# A helical minibinder on a Bacillota nucleotidyltransferase

The binder covered a stretch of this Bacillota nucleotidyltransferase that ran from a proline-containing loop, along a short helix, to an aromatic loop and a neighbouring helix bearing isoleucines and acidic residues. The binder, 73 residues long, laid two helices across that surface.

Target: MTKKYIMFLEDILKCIDKIEEYTKGMDFEKFRNNQLVIDAVIRNLEVIGEASKYVPDEIRESYPSVPWKSMIGLRNILIHEYFGIDEEIVWEIVSSDLKKIKPVIEEIIRNS

Starting binder: DEEELSEEEEEELEGEMWLLRILFKIFKRKYRKIKAENGGNEEETEKELKELMKEMEKLLAEFMADILAARRQ

Co-folded model of the target and the binder:
Amino acid sequence: MTKKYIMFLEDILKCIDKIEEYTKGMDFEKFRNNQLVIDAVIRNLEVIGEASKYVPDEIRESYPSVPWKSMIGLRNILIHEYFGIDEEIVWEIVSSDLKKIKPVIEEIIRNS
Amino acid sequence: DEEELSEEEEEELEGEMWLLRILFKIFKRKYRKIKAENGGNEEETEKELKELMKEMEKLLAEFMADILAARRQ
Repeated sequence: MTKKYIMFLEDILKCIDKIEEYTKGMDFEKFRNNQLVIDAVIRNLEVIGEASKYVPDEIRESYPSVPWKSMIGLRNILIHEYFGIDEEIVWEIVSSDLKKIKPVIEEIIRNS
Repeated sequence: DEEELSEEEEEELEGEMWLLRILFKIFKRKYRKIKAENGGNEEETEKELKELMKEMEKLLAEFMADILAARRQ
């Protein structure tokens, strides 16, 4: 277990912060009508999923309230050309799920 | 094992159901689009549904591979 994983946790937080800034003051209707923001959000979700791969099992098992496997798997869905991605689904992730994840990531970094 | 799920295990399960709900929504959306766009052309509908199932199987396999890789670390 090396301190290098802190960098990946910081990358996750940075991406969450960017998503929050990009969607600040939006509701779903504003979000769905802003393709530039949608694309930027999706890009940051992809980075979150990739960074999650490099967080050690010991950390992931200690903080099971973070859906590590789902974040990793979401990246696979986001880059899959056949399906595309539903803006409503992306909005649900942004407006609810990431808010629950962020404070736990902050706690991991504090306890490292 | 005789033990019930701990609070931590319950949270992990609920979180990971997150991706399965997303996959189901994506499947349902694509299925509806195939049915709507083919307008009763059963041969083309069947062909596109087979492709949908193959692609869904591929995503599920990738998800399972990610889960297995994560547990080995």

Every structure and every effect on binding described here was computed, and none was measured. Each step made replacements in the binder on the incumbent, the best design up to that point, and was compared with it.

## The P64 loop and the rim around K69

Step 1, E8→K + D66→S, left predicted binding about the same, and the incumbent stayed. The lysine still lay against target P64 and also reached E61, while the shorter serine gave up the aspartate's hydrogen bond to target N76.

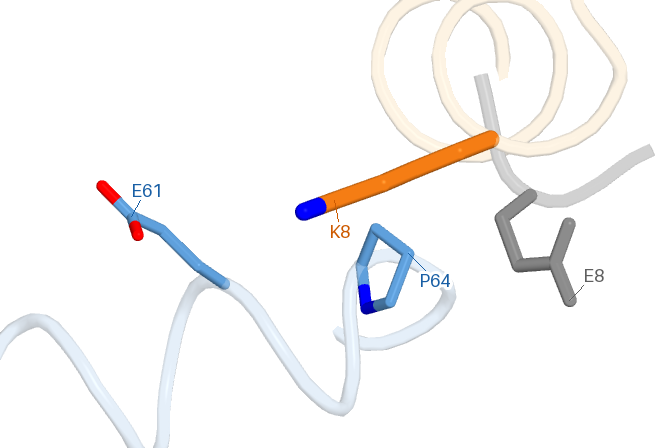
E8→K beside target E61 and P64, with the old side chain gray, the new one orange and target residues blue. Only one of the repeated predictions is pictured each time, with dashes for its possible hydrogen bonds; some don't hold up in repeat predictions, and the text doesn't count them.

Step 2, E8→K + F63→H, also made no real difference to the ranking and was not kept. Position 8 again rested on target P64. The phenylalanine had only grazed target K69 and G73, and the histidine found no stable partner.

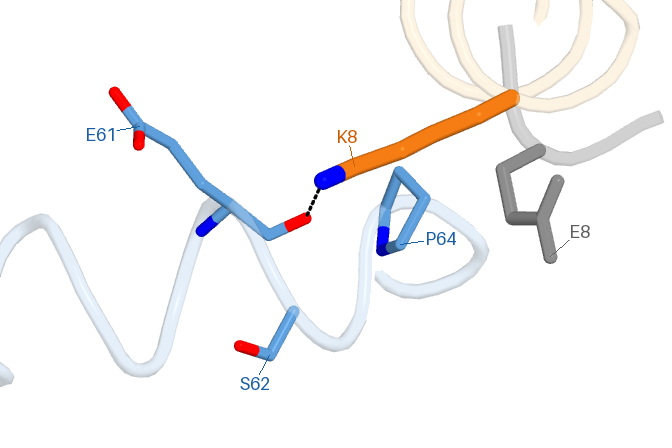
E8→K with target E61, S62 and P64.

## The aromatic loop and the first helix's footprint

With L52→F + I67→M + R71→N + R72→I in step 3, the modelled interface was no better or worse, so the starting design remained. F52 kept the contact with target F83 but lost a backbone hydrogen bond to Y82. N71 exchanged a like-charge encounter with target K69 for a hydrogen bond, M67 still leaned on that lysine, and position 72 stayed clear. Binder E16 lost some contacts, so gains and losses may have cancelled.

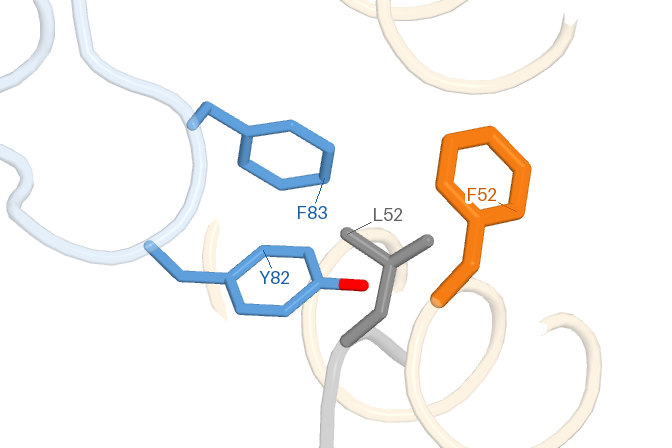
L52→F with target Y82 and F83.

Step 4, E8→K + E9→K + L13→F + E55→R, was predicted to improve binding and became the incumbent. K8 remained on target P64, and positions 9 and 13 made no lasting contact. R55 lay on target Y82 and F83 as the glutamate had, without its hydrogen bond to H80. These contacts did not explain the gain, though reducing the binder's negative charge may have helped.

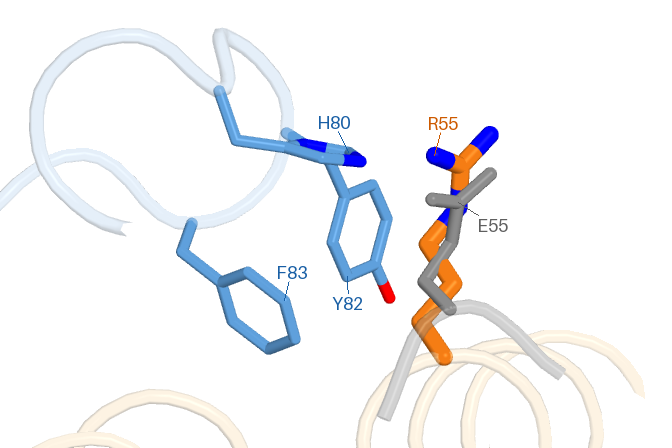
E55→R with target H80, Y82 and F83.

Step 5, E11→I + W18→M + R29→K + R55→K, ranked lower and was dropped. Before the change, E11 had touched target P64 and S65, R29 had paired with D86, and R55 had covered Y82 and F83. W18 had spanned target P67, S70, M71, L74 and I93 and hydrogen-bonded to D97. The variant could not be placed reliably, so no single replacement could be blamed.

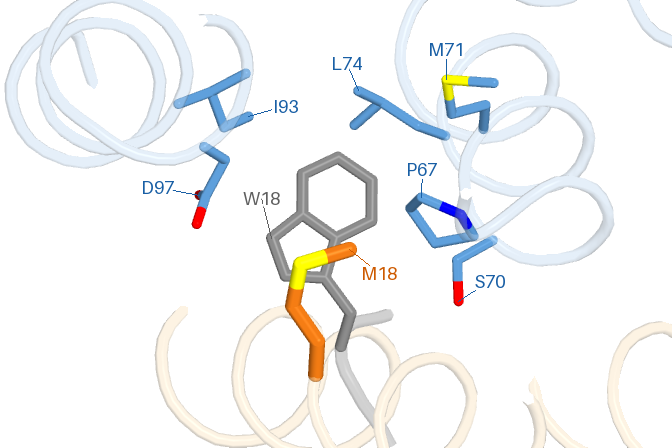
W18→M, with the variant laid onto the earlier design's pose, near target P67, M71, I93 and D97.

The predicted effect of step 6, G15→S + A70→D, was positive, and both were carried forward. The glycine had offered a backbone hydrogen bond to target S70. The serine instead bonded to the backbone of target P64 and nestled against S65 and P67, while binder E16 gained backbone partners at target W68 and K69. D70 had no steady partner, and the alanine had only brushed K69. A small hydroxyl fitting the loop was the likelier explanation, though it was not isolated.

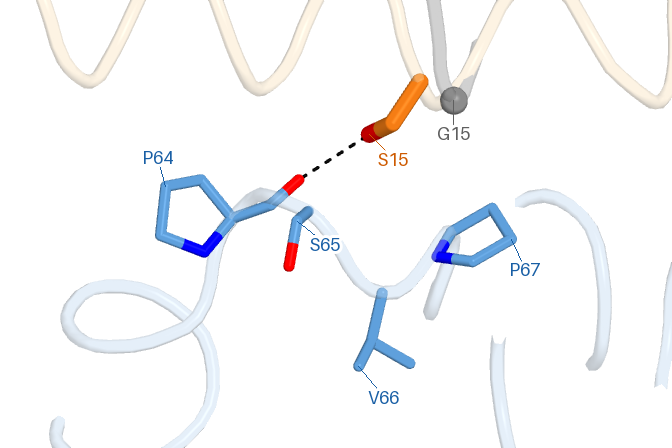
G15→S with target P64, S65, V66 and P67.

## The charged flanks

Step 7, E11→R + E51→N, was predicted to weaken binding and was discarded. The arginine scarcely reached target P64 and S65, where the glutamate had rested, and N51 lost contact with target Y82. The salt bridge from binder E12 to target K69 also disappeared, suggesting some loosening at both ends of the site.

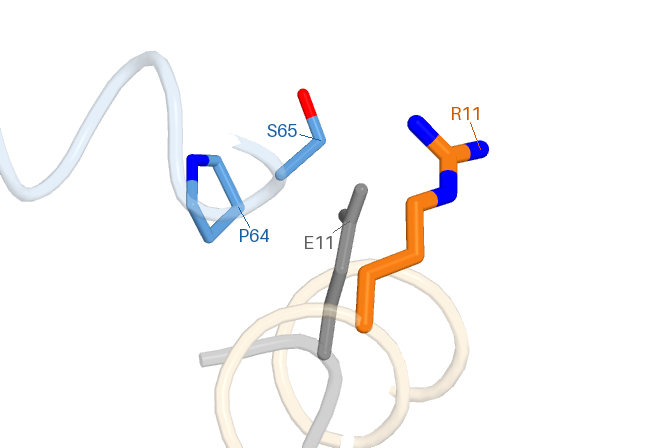
E11→R with target P64 and S65.

In step 8, E12→Q + R29→T, the modelled interface deteriorated, and the incumbent stood. Neutral Q12 could not form the salt bridge to target K69 and only skimmed P64. T29 still touched target D86 but lost the arginine's contact with I89 and its salt bridge to E88. With two ion pairs removed together, the cost could not be divided between them.

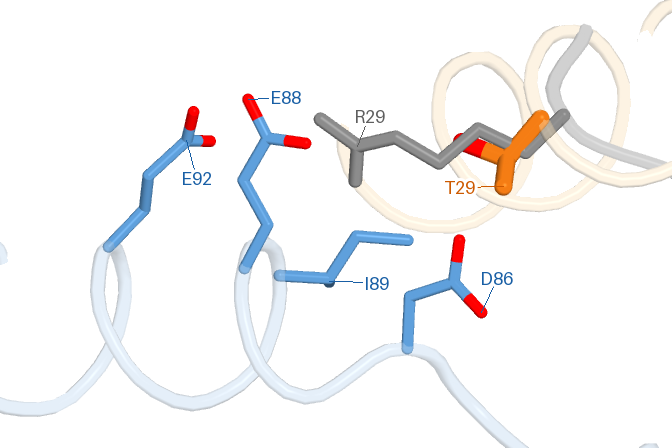
R29→T with target D86, E88, I89 and E92.

Step 9, K30→N + F63→H, ranked higher and supplied the new incumbent. N30 gave up the lysine's hydrogen bond to the backbone of target Y82, staying only lightly against F83 and G84. H63 lay on target K69 and S70, as the phenylalanine by then did, and added a hydrogen bond to S70. A ring with polar nitrogens plausibly suited that spot. The same histidine had found no partner in step 2, so any benefit apparently depended on its surroundings.

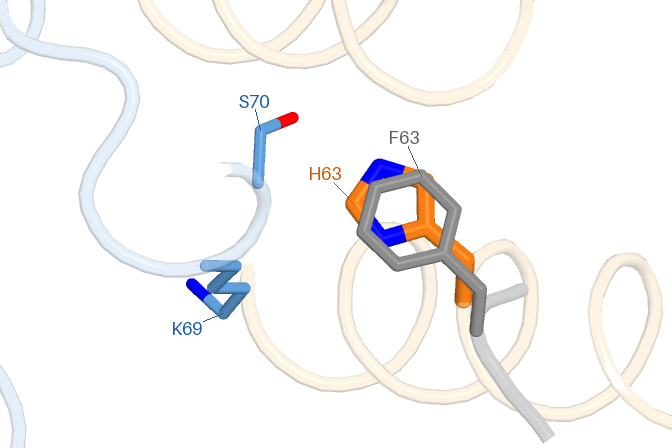
F63→H with target K69 and S70.

Step 10, R29→N + D66→S, was predicted to strengthen binding, and both were kept. The asparagine traded salt bridges with target D86 and E88 for a short-reach hydrogen bond to D86. S66 drew back from target K69, which the aspartate had touched. The neutral result with S66 in step 1 pointed tentatively to N29, and position 29 evidently did not need a positive charge.

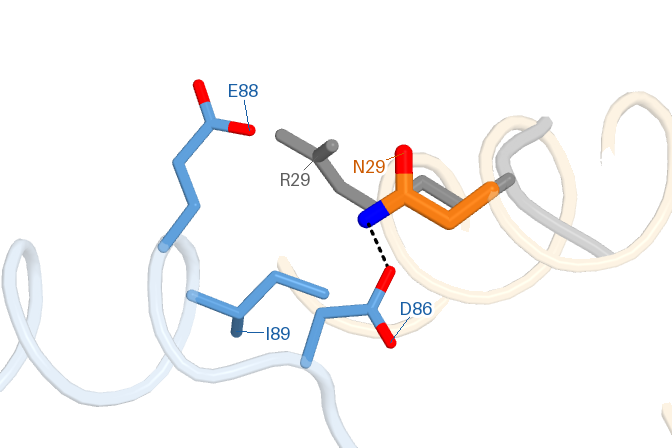
R29→N with target D86, E88 and I89.

## The W68–S70 segment and the hydrophobic patch

Step 11, E16→I + I22→F + I26→H + H63→E, ranked far lower and was rejected. E16 had hydrogen-bonded to the target backbone at W68, K69 and S70, which an isoleucine side chain cannot do. I22 had rested on target I93, I26 on F83 and I85, and H63 had bonded to S70. No trustworthy pose emerged, perhaps because polar and hydrophobic contacts were disturbed at once.

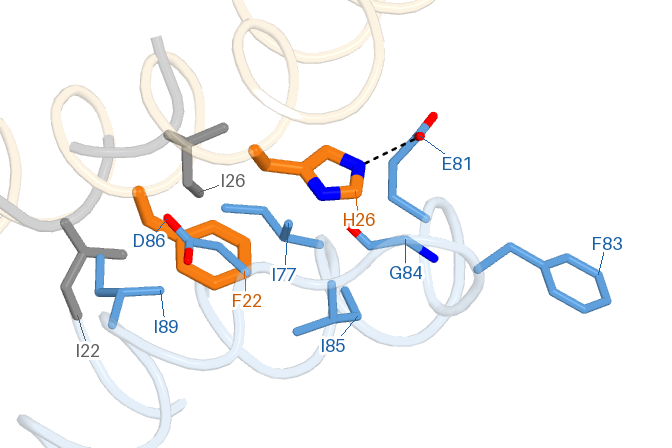
I26→H and I22→F near target I77, F83, I85 and I89.

Step 12, E12→K + E48→Q, was predicted to impair binding and was set aside. K12 lost the salt bridge to target K69 and merely grazed P64, while position 48 was out of contact in either form. Binder E16 also lost its bond to the target W68 backbone. Together with step 8, this suggested that position 12 needed its negative charge.

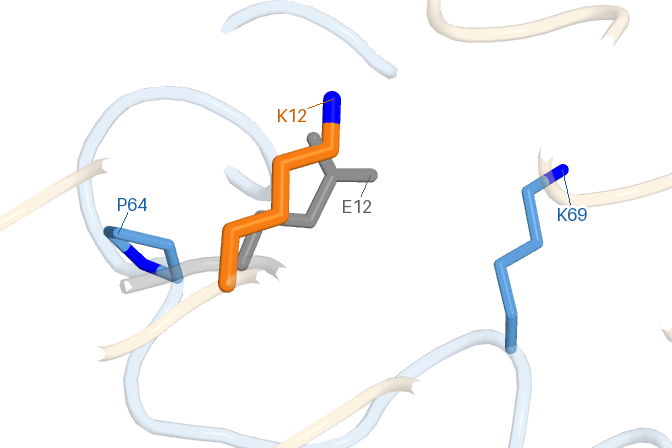
E12→K with target P64 and K69.

With E16→D + I22→K in step 13, the modelled interface deteriorated sharply, leaving the incumbent in place. The aspartate formed a salt bridge with target K69 but, one carbon shorter, made none of the glutamate's hydrogen bonds. K22 left target I93 for I89 and paired with E92 and D97, while binder E12 lost K69. The new ion pairs seemed poor substitutes for backbone bonds and hydrophobic contact.

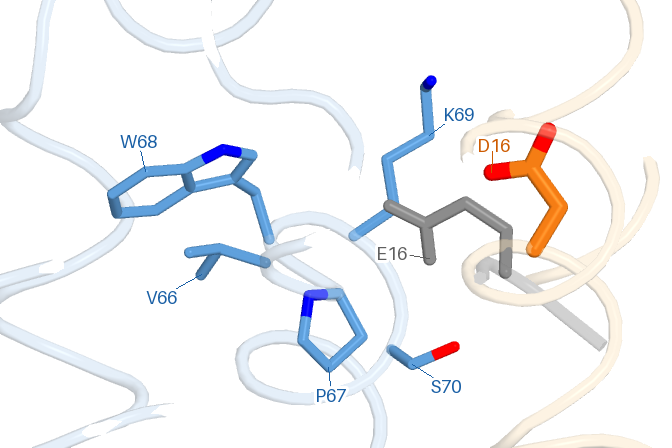
E16→D with target P67, W68, K69 and S70.

Step 14, E16→L + N30→I, had a strongly negative predicted effect and was not adopted. The leucine only brushed target S70, and binder S15 lost its bond to the P64 backbone. I30 kept target F83 and added G84. The missing carboxylate was the likelier cause, since all three replacements of E16 accompanied large losses, although none was made alone.

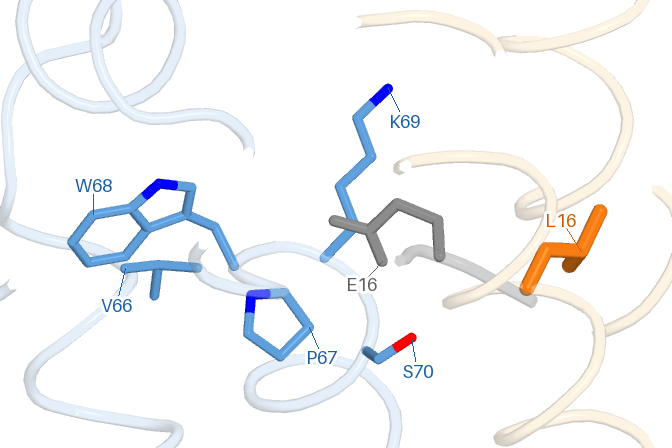
E16→L with target P67, W68, K69 and S70.

## Along the first helix, from P64 to D97

Step 15, E11→Q + K47→R, left the ranking essentially level, and the incumbent was retained. Glutamine rested on target P64 and S65 just as glutamate had, and position 47 stayed off the target. Shape therefore seemed to matter more than negative charge at position 11.

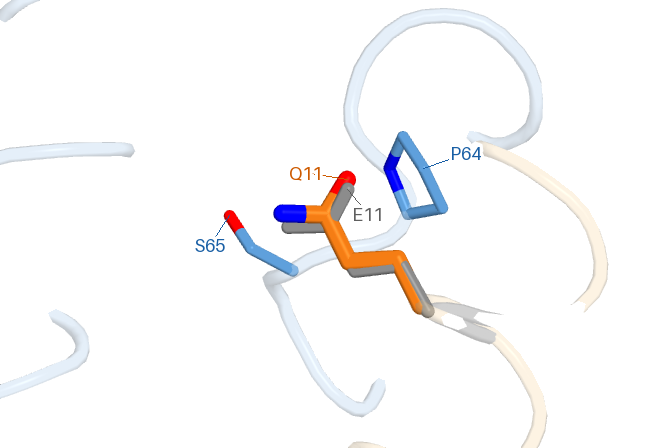
E11→Q with target P64 and S65.

Step 16, K8→Y + I26→V + N30→D + D70→A, was predicted to weaken binding greatly and was dropped. Y8 stayed on target P64 and gained a bond to the E61 backbone, and A70 removed a like charge near E61. However, the smaller V26 lost target F83 and I85, and D30 left F83 and sat near the acidic E81. Binder R55 lost F83 too. Uncovering that ring while adding repulsion plausibly outweighed the gains.

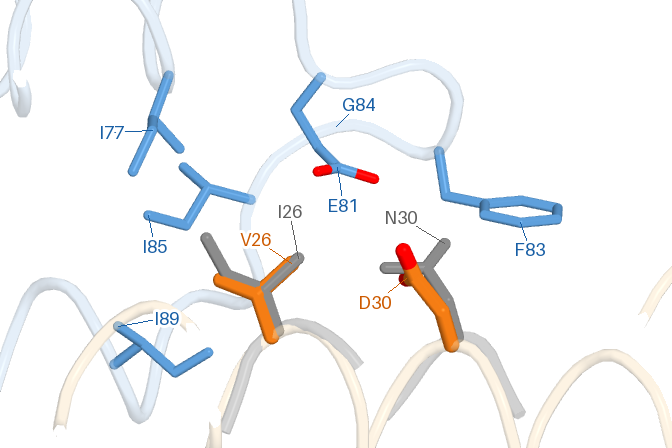
I26→V and N30→D near target E81, F83, I85 and I89.

Step 17, L5→K + W18→M, left predicted binding much as it was and did not displace the incumbent. Position 5 remained out of contact. M18 kept target P67, S70 and D97 but lost M71, I93 and the indole's hydrogen bond. Binder R21 paired with D97 and I22 reached target L74, perhaps compensating. Methionine alone was thus an unlikely explanation for step 5.

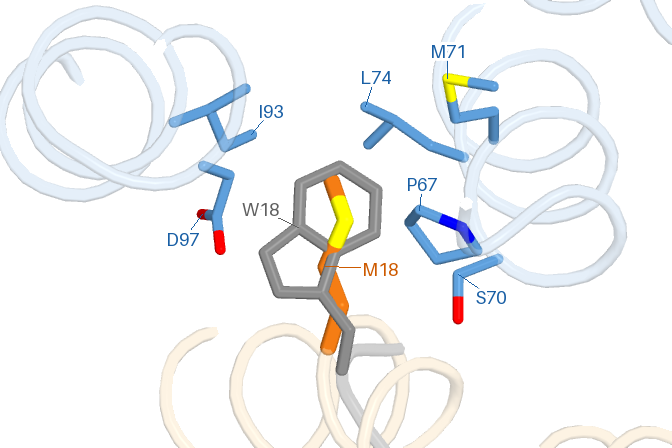
W18→M with target P67, S70, M71, I93 and D97.

## The interface as a whole

The best design came from step 10 and combined the replacements of steps 4, 6, 9 and 10. It ranked far above the start, with a confidently predicted interface.

Final binder: DEEELSEKKEEEFESEMWLLRILFKIFKNNYRKIKAENGGNEEETEKELKELMKRMEKLLAEHMASILADRRQ

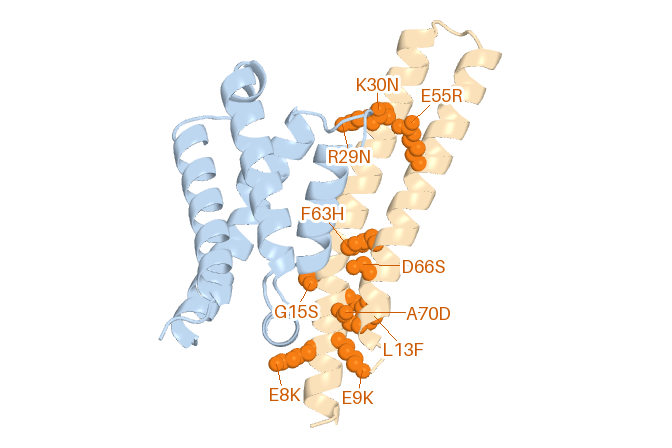
The final complex, with the target pale blue, the binder pale orange and side chains that differ from the start as orange spheres.

The predictions favored a polar anchor beside a hydrophobic strip. The anchor was a glutamate at binder position 16, long enough to bond to the target's W68–S70 backbone. It was supported by an acid at 12 facing K69, a serine at 15 against the P64 loop and a histidine at 63 beside S70.

The strip ran through binder W18, L19, I22, L23, I26, M56 and L59, covering target M71, L74, I77, F83, I85 and I93, with methionine tolerated at 18. Asparagines at 29 and 30 suited the edge by target D86 and F83, while positions 8 and 11 allowed some change of charge.

Since replacements always came in groups, the cautions are inferences. The predictions argued against shortening E16 or making it hydrophobic, removing the acid at 12, putting charged or polar groups at 22 or 26, shrinking I26, and placing an acid at 30 beside target E81.